Engineer: The target is Sm protein F from saccharomyceta: MSSFQPINPKPFLKTLIGKQVIVRLKWNKTEYKGTLISIDNYMNLQLDKTSEVIYEDGEKKEEVIGEIFIRCNNVLFIREDKEVQNGSDSGEADVKMEDGN

The starting antibody Fv is: VH: QVQLQQSGPGLVKPSQTLSLTCGISGDSVTGIRSSWNWLRQSPSRGLEWLGRTAYRDRWRNDYAVSMKSRITINPDTSRNQFSLQLNSVTPEDTAVYYCARGHEDRRFPGSIAFDVWGRGTLVTVSS VL: QSVLTQPPSASGTPGQRVTISCSGSSSNIGINLVNWYQQVPGKPPKLLIYYNNYRPSGVSDRFSGSKSGTSASLAISGLQSEDEADYYCEAWDDSLDGDVFGGGTKLTVL

Predicted complex (target, then binder):
Amino acid sequence: MSSFQPINPKPFLKTLIGKQVIVRLKWNKTEYKGTLISIDNYMNLQLDKTSEVIYEDGEKKEEVIGEIFIRCNNVLFIREDKEVQNGSDSGEADVKMEDGN
Amino acid sequence: QVQLQQSGPGLVKPSQTLSLTCGISGDSVTGIRSSWNWLRQSPSRGLEWLGRTAYRDRWRNDYAVSMKSRITINPDTSRNQFSLQLNSVTPEDTAVYYCARGHEDRRFPGSIAFDVWGRGTLVTVSS
Amino acid sequence: QSVLTQPPSASGTPGQRVTISCSGSSSNIGINLVNWYQQVPGKPPKLLIYYNNYRPSGVSDRFSGSKSGTSASLAISGLQSEDEADYYCEAWDDSLDGDVFGGGTKLTVL
Repeated sequence: MSSFQPINPKPFLKTLIGKQVIVRLKWNKTEYKGTLISIDNYMNLQLDKTSEVIYEDGEKKEEVIGEIFIRCNNVLFIREDKEVQNGSDSGEADVKMEDGN
Repeated sequence: QVQLQQSGPGLVKPSQTLSLTCGISGDSVTGIRSSWNWLRQSPSRGLEWLGRTAYRDRWRNDYAVSMKSRITINPDTSRNQFSLQLNSVTPEDTAVYYCARGHEDRRFPGSIAFDVWGRGTLVTVSS
Repeated sequence: QSVLTQPPSASGTPGQRVTISCSGSSSNIGINLVNWYQQVPGKPPKLLIYYNNYRPSGVSDRFSGSKSGTSASLAISGLQSEDEADYYCEAWDDSLDGDVFGGGTKLTVL
């Protein structure tokens, strides 16, 4: 592997500010869908108009919970929440929060 | 009002296994905003977190690095309780043992505070 | 010893303001939320402040928390005799993958 500068994920995260995002935590399969309002110097995320999405026995449960604050070290991935008309193309644009790309 | 009821023997001989149980009322051991923790407190080491179990999409356990080789925490959904097993105890394991609920405020996903505690069980390890 | 550092004791007179410090590192307090517990002798710890500066229902607004850099502080205003207790700070530590506590501060009301 050639020597590349590690990519700083903060500039990509800033492009998501104002957009609808999906955030998944490292610890569970619960998803948080909302508007990314801000990121701080430690890449902690502030979301608003946020829905918590839980799957129980194959059944989707979604509840609006409002404003939330997620520490970046808890995030498995974040992606833009785009409508997918075909349903076969998902997750490719995920940004992992561990070692960059 | 969530309450935790601890039970188990208060005297354990060296090299044996310490076993404690914590019953839960007012919440479920499978609660999606709850985690079920064991801690201990001694004059020499103060408060120590030992580990936890939690159900999210599956059972997940986290153990303190210092305890990983000796500790097991098991949930029991049928009795709505969880247990601690600590193997190969020495007198240094003498402490008051607590169970505690780690609660997640929905506004801070993944962040936990210990908001409900059991009354504590003094466990003495003596030869 | 404890991963988070607290002074072993603190004191104040009734009506005064007292602060209790908690010093950590970038792997705990620097990036994670801080909780505080009050422990009256013979009782289990009781959650006093969570997520840096929130108070549970039933906790007096005389108690407040703050965090700056890798340090946290608990402030008690209008000190009363029932505030005599041990106080502990706590945070998750990302490098240890576990919760860590301060060594505790015994508060005496003079």

Analyst: All structures and binding outcomes here are inferred by computation, not measured.

Engineer: Numbering each chain sequentially, with H: for heavy, L: for light and no prefix for the target, what does H:R107->K + L:D94->T do?

Analyst: H:R107 makes a backbone-to-backbone hydrogen bond with F69, while L:D94 touches and hydrogen-bonds to N73. The design is a poorer predicted binder than the start, which remains the running best. It has no reliable modelled placement, so the contacts cannot show which substitution is responsible.

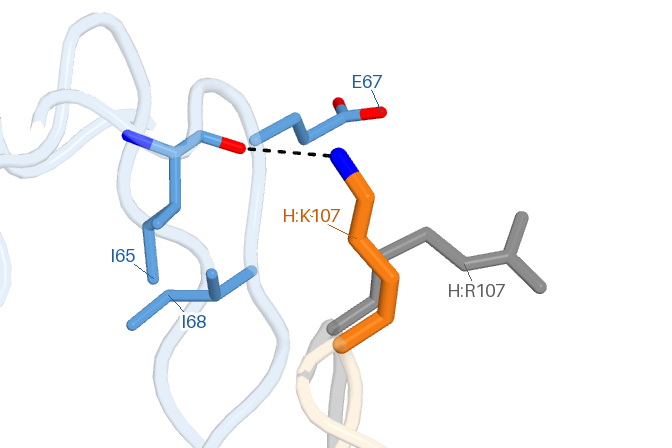
H:R107->K is shown near I65, E67 and I68, with the old side chain gray, the new one orange and target residues blue. Throughout, dashed lines are the polar contacts of just the one model drawn; the text counts only contacts that most of the models share.

Engineer: What about H:R56->E + H:S111->A?

Analyst: H:R56, in CDR-H2, rests against W27, and H:S111, in CDR-H3, hydrogen-bonds to R71. This pair comes out behind in the prediction and is dropped. The complex is uncertain, but a carboxylate may suit the tryptophan ring poorly, and alanine loses serine's hydroxyl while offering little packing in return.

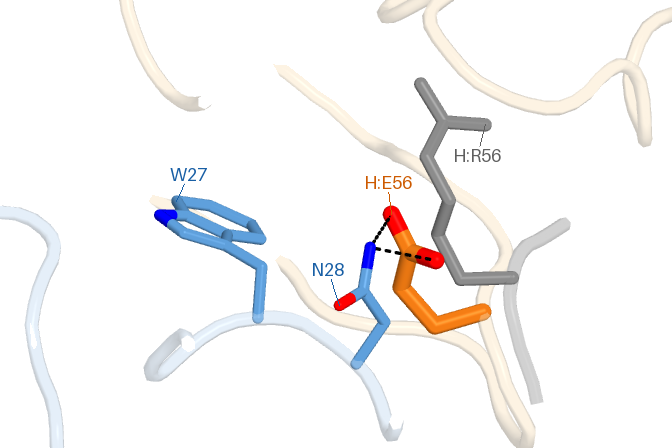
H:R56->E is shown beside target W27 and N28.

Engineer: And H:R60->Y + H:R106->A?

Analyst: H:R60 lies against W27 and hydrogen-bonds to its backbone. H:R106 forms salt bridges with E52 and E63 and touches I65. The design scores below the start, which stays. No dependable pose emerges. Alanine cannot pair with those glutamates, a plausible cost, though the tyrosine may contribute too.

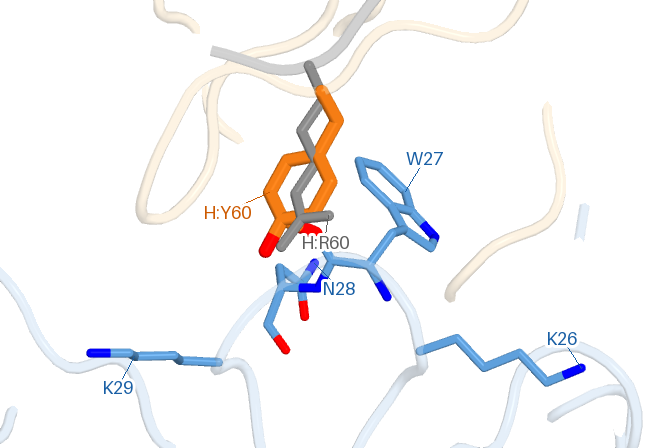
H:R60->Y is shown with target K26, W27, N28 and K29.

Engineer: How does H:R33->Y + H:E104->M + L:D99->K fare?

Analyst: H:R33, in CDR-H1, forms a salt bridge with E52, while the other two have no consistent target contact. The result is a better predicted binder and becomes the running best. H:Y33 hydrogen-bonds to E52 and packs against it, H:M104 grazes Y32, and L:K99 still has no steady partner. Elsewhere, H:P109 gains contact with L25. Tyrosine may help by combining a polar bond with a broad surface, and removing H:E104's charge may suit the target's acidic patch, but no substitution is tested alone.

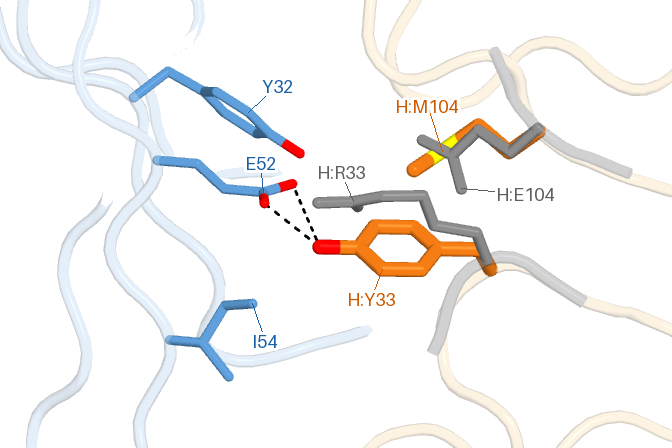
H:R33->Y + H:E104->M is shown near target Y32, E52 and I54.

Engineer: From that design, what does H:R60->K + H:R107->Y give?

Analyst: H:R60 holds W27 through packing and a hydrogen bond, and H:R107 pairs with the backbone of F69. By the model, this design is less likely to bind, so both arginines stay. Its placement is unresolved. Lysine keeps the charge but lacks arginine's flat end group, which may matter beside W27, though the tyrosine could equally be responsible.

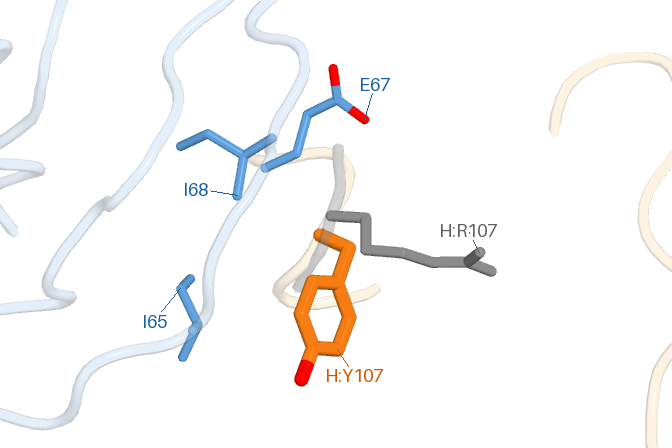
H:R107->Y is shown alongside target I65, E67 and I68.

Engineer: What happens with H:P109->I + H:S111->W?

Analyst: In CDR-H3, H:P109 sits against L25, Y32, I68 and I70, and its backbone hydrogen-bonds to N74. H:S111 now only brushes R71 and N74. The design comes out far ahead in the prediction, and both substitutions carry forward.

H:I109 packs against L25, Y32 and I70 and makes backbone-to-backbone hydrogen bonds with F69 and R71. H:W111 covers N44, F69, I70 and R71, and L:D94 gains a salt bridge with R71. Unlike proline, isoleucine has a backbone NH to donate, which probably helps the loop pair with the target strand, while tryptophan buries surface beyond serine's reach. How the gain divides between them is unknown.

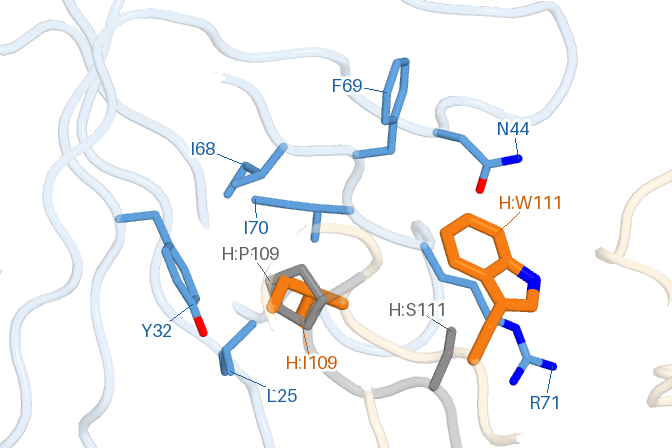
H:P109->I + H:S111->W is shown among target L25, Y32, N44, I68, F69, I70 and R71.

Engineer: What about H:F108->I + H:I109->F?

Analyst: H:F108 leans on F69, and H:I109 occupies the patch formed by L25, Y32 and I70 while pairing with the target backbone. This is a much poorer predicted binder, so the running best stands. There is no trustworthy pose. Aromatic contact with F69 may be missed, or phenylalanine may be too bulky at H:109.

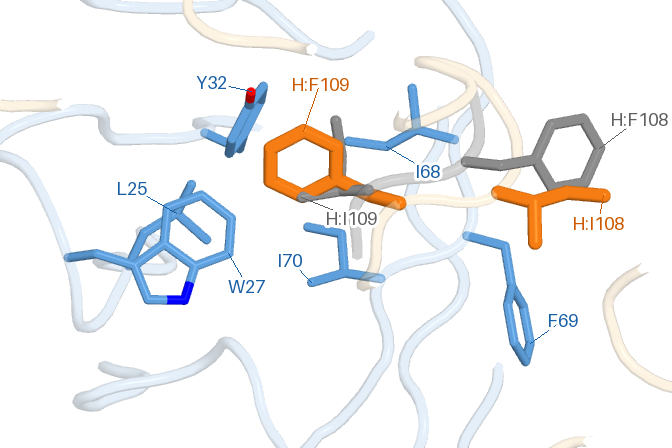
H:F108->I + H:I109->F is shown with target L25, W27, Y32, I68, F69 and I70.

Engineer: And H:S35->A + H:M104->G?

Analyst: H:S35, in CDR-H1, has no stable target contact, whereas H:M104 packs against W27 in the running best. The design scores far below it and is set aside. Neither new residue keeps a target contact, and the antibody shifts position. Glycine removes the methionine packing and may loosen CDR-H3, although an indirect effect of the alanine is also possible.

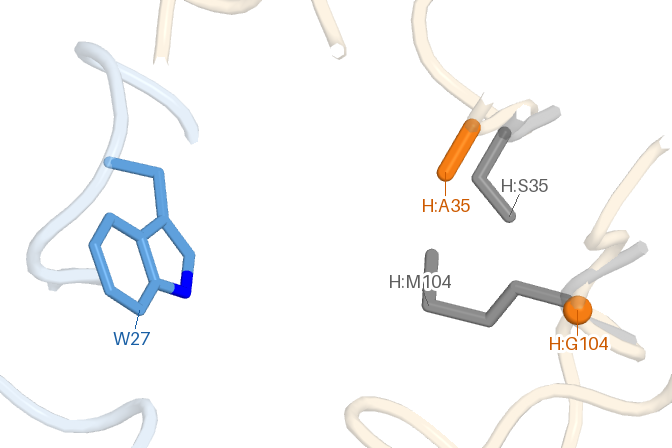
H:S35->A + H:M104->G is shown with target W27.

Engineer: How does H:M104->L + L:G30->H compare?

Analyst: H:M104 rests on W27, and L:G30, in CDR-L1, just reaches Y42. The pair comes out behind in the prediction and is not kept. L:H30 gains a hydrogen bond to Y42, but H:L104 has no lasting target contact. Methionine's longer, flexible chain may reach W27 where branched leucine cannot, and a new hydrogen bond does not guarantee a net gain.

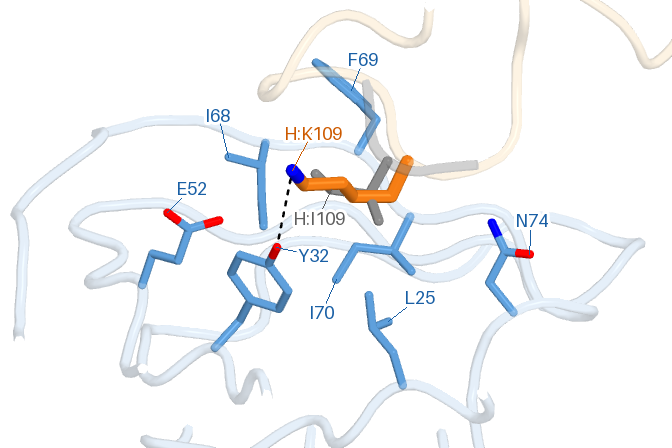
H:I109->K is shown near target L25, Y32, E52, I68, F69, I70 and N74.

Engineer: That caption concerns H:R60->Y + H:I109->K, which precedes the leucine and histidine design and starts from the same running best. How does it fare?

Analyst: H:R60 contacts W27 and bonds to its backbone, while H:I109 packs against L25, Y32 and I70. By the model, that design is far less likely to bind, and it is discarded. No reliable pose is found. Placing lysine's charge on a hydrophobic patch is probably costly, though H:R60->Y also appears in an earlier unfavorable pair. Neither this design nor H:M104->L + L:G30->H changes the running best.

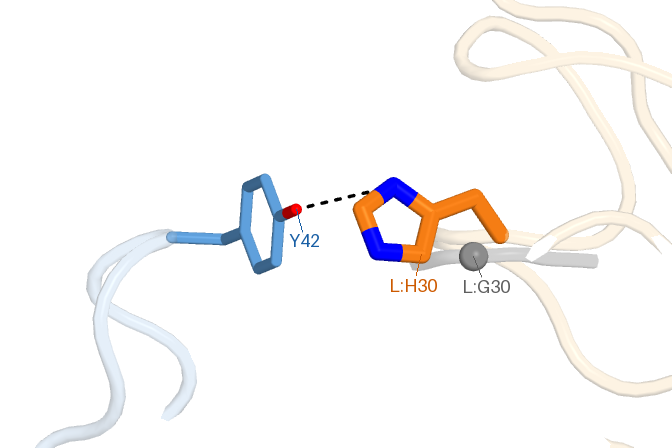
L:G30->H is shown beside target Y42.

Engineer: What does H:R107->K + H:I109->L + L:W92->L do?

Analyst: H:R107 pairs with F69's backbone, H:I109 fills the hydrophobic patch, and L:W92, in CDR-L3, lies against R71. The design is about level in the prediction, so the running best is unchanged. H:K107 keeps the backbone bond, touches I68 and hydrogen-bonds to I65's backbone. H:L109 reproduces isoleucine's contacts, and L:L92 still meets R71. Preserved backbone pairing and aliphatic packing probably explain the tolerance. It also hints that L:D94->T is the costlier half of the first design, although the background differs.

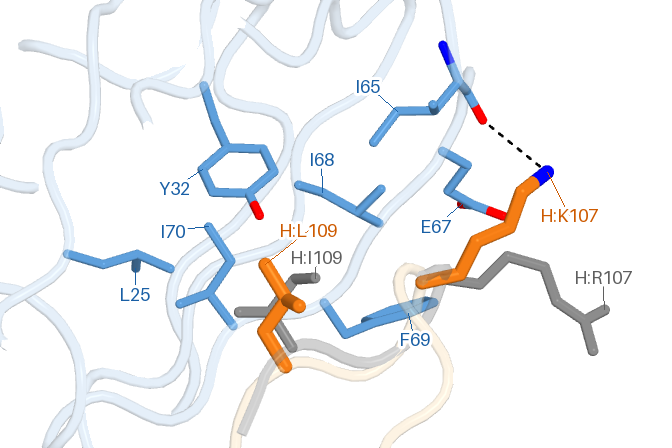
H:R107->K + H:I109->L is shown among target L25, Y32, I65, E67, I68, F69 and I70.

Engineer: What about H:I109->F + L:D94->F?

Analyst: H:I109 supplies hydrophobic packing and backbone bonds, and L:D94 forms the salt bridge with R71. The design scores far below the running best and is dropped. Its pose is uncertain, but phenylalanine cannot replace a salt bridge. Both designs containing H:F109 fare badly, which suggests crowding there without isolating it.

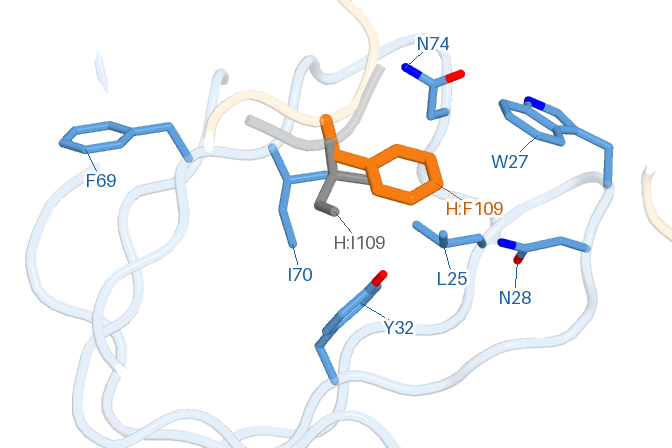
H:I109->F is shown with target L25, W27, N28, Y32, F69, I70 and N74.

Engineer: And H:R56->G + H:G110->Q?

Analyst: H:R56 packs against W27, and the backbone of H:G110 hydrogen-bonds to R71. This is a far poorer predicted binder, leaving the running best in place. The model settles on no clear complex. Glycine permits tight spacing and unusual backbone angles that glutamine may not, but this pair alone cannot assign the loss.

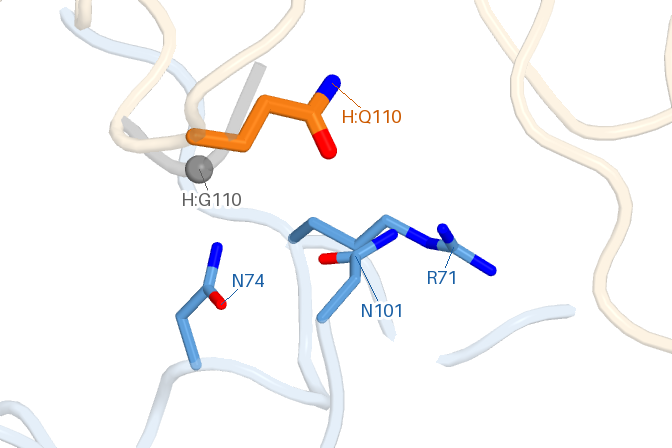
H:G110->Q is shown near target R71, N74 and N101.

Engineer: How does H:R56->G + L:W92->L fare?

Analyst: The old side chains lie against W27 and R71, respectively. The design comes out ahead in the prediction and becomes the running best. H:G56 only skims W27 and N28, L:L92 retains the R71 contact, and H:W111 loses its packing with F69. These contacts do not explain the gain, though glycine might let CDR-H2 settle more comfortably. The result does point toward H:G110->Q as the likelier problem in the previous design.

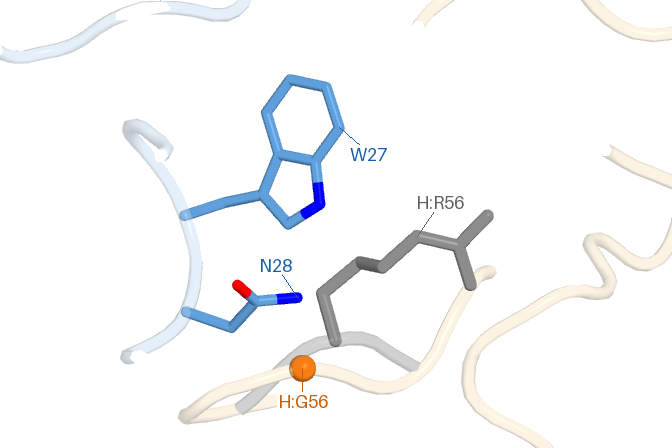
H:R56->G is shown beside target W27 and N28.

Engineer: What happens with H:G110->P + L:I31->V?

Analyst: H:G110 now lightly contacts R71 and N74, and L:I31 packs against Y42. By the model, the design is much less likely to bind, and it is not kept. No credible placement is available. Proline, like glutamine, may disrupt a loop shape that needs glycine, while the shorter valine may reduce contact with Y42.

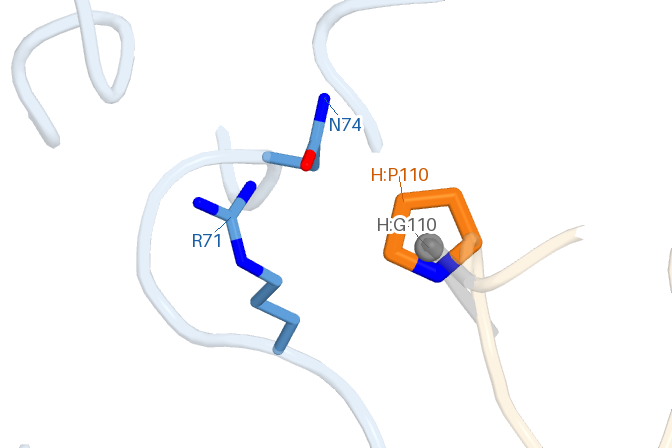
H:G110->P is shown with target R71 and N74.

Engineer: Which design is best overall?

Analyst: It carries H:R33->Y + H:R56->G + H:E104->M + H:P109->I + H:S111->W + L:W92->L + L:D99->K. It is a far better predicted binder than the start, with a confidently modelled interface.

Its sequence is: VH: QVQLQQSGPGLVKPSQTLSLTCGISGDSVTGIYSSWNWLRQSPSRGLEWLGRTAYGDRWRNDYAVSMKSRITINPDTSRNQFSLQLNSVTPEDTAVYYCARGHMDRRFIGWIAFDVWGRGTLVTVSS VL: QSVLTQPPSASGTPGQRVTISCSGSSSNIGINLVNWYQQVPGKPPKLLIYYNNYRPSGVSDRFSGSKSGTSASLAISGLQSEDEADYYCEALDDSLDGKVFGGGTKLTVL

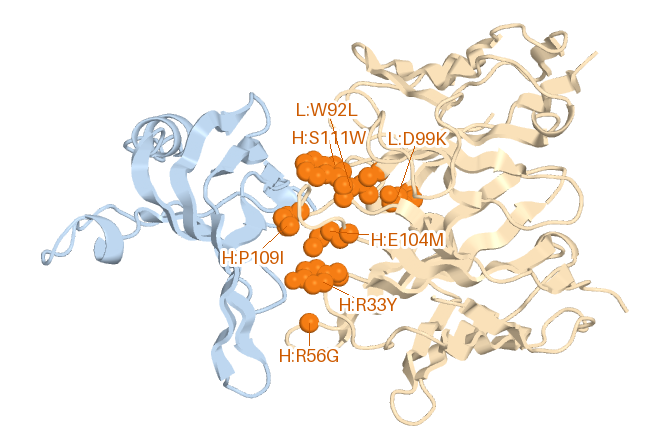
The final complex is shown with the target pale blue, the binder pale orange and side chains that differ from the start as orange spheres.

Engineer: So what does this target want from a binder?

Analyst: The predictions favor a CDR-H3 whose backbone pairs with F69 and R71 through H:107 and H:109. They favor isoleucine or leucine at H:109 against L25, Y32 and I70, flanked by aromatic H:F108 on F69, glycine at H:110, and tryptophan at H:111 across N44, I70 and R71.

Around that core, H:R106 complements E52 and E63, H:Y33 bonds to E52, and acidic L:D94 pairs with R71, which L:L92 also touches. H:I32 and L:I31 add hydrophobic contact with I54 and Y42. H:D57 and H:R60 engage the W27 loop, with glycine accepted at H:56 and methionine apparently preferred at H:104.

The predictions disfavor designs with an aromatic or charged residue at H:109, a replacement for H:G110, a shorter side chain at H:104, or the loss of H:R60, H:R106 or L:D94. Because every design combines substitutions, each single-position preference remains an inference.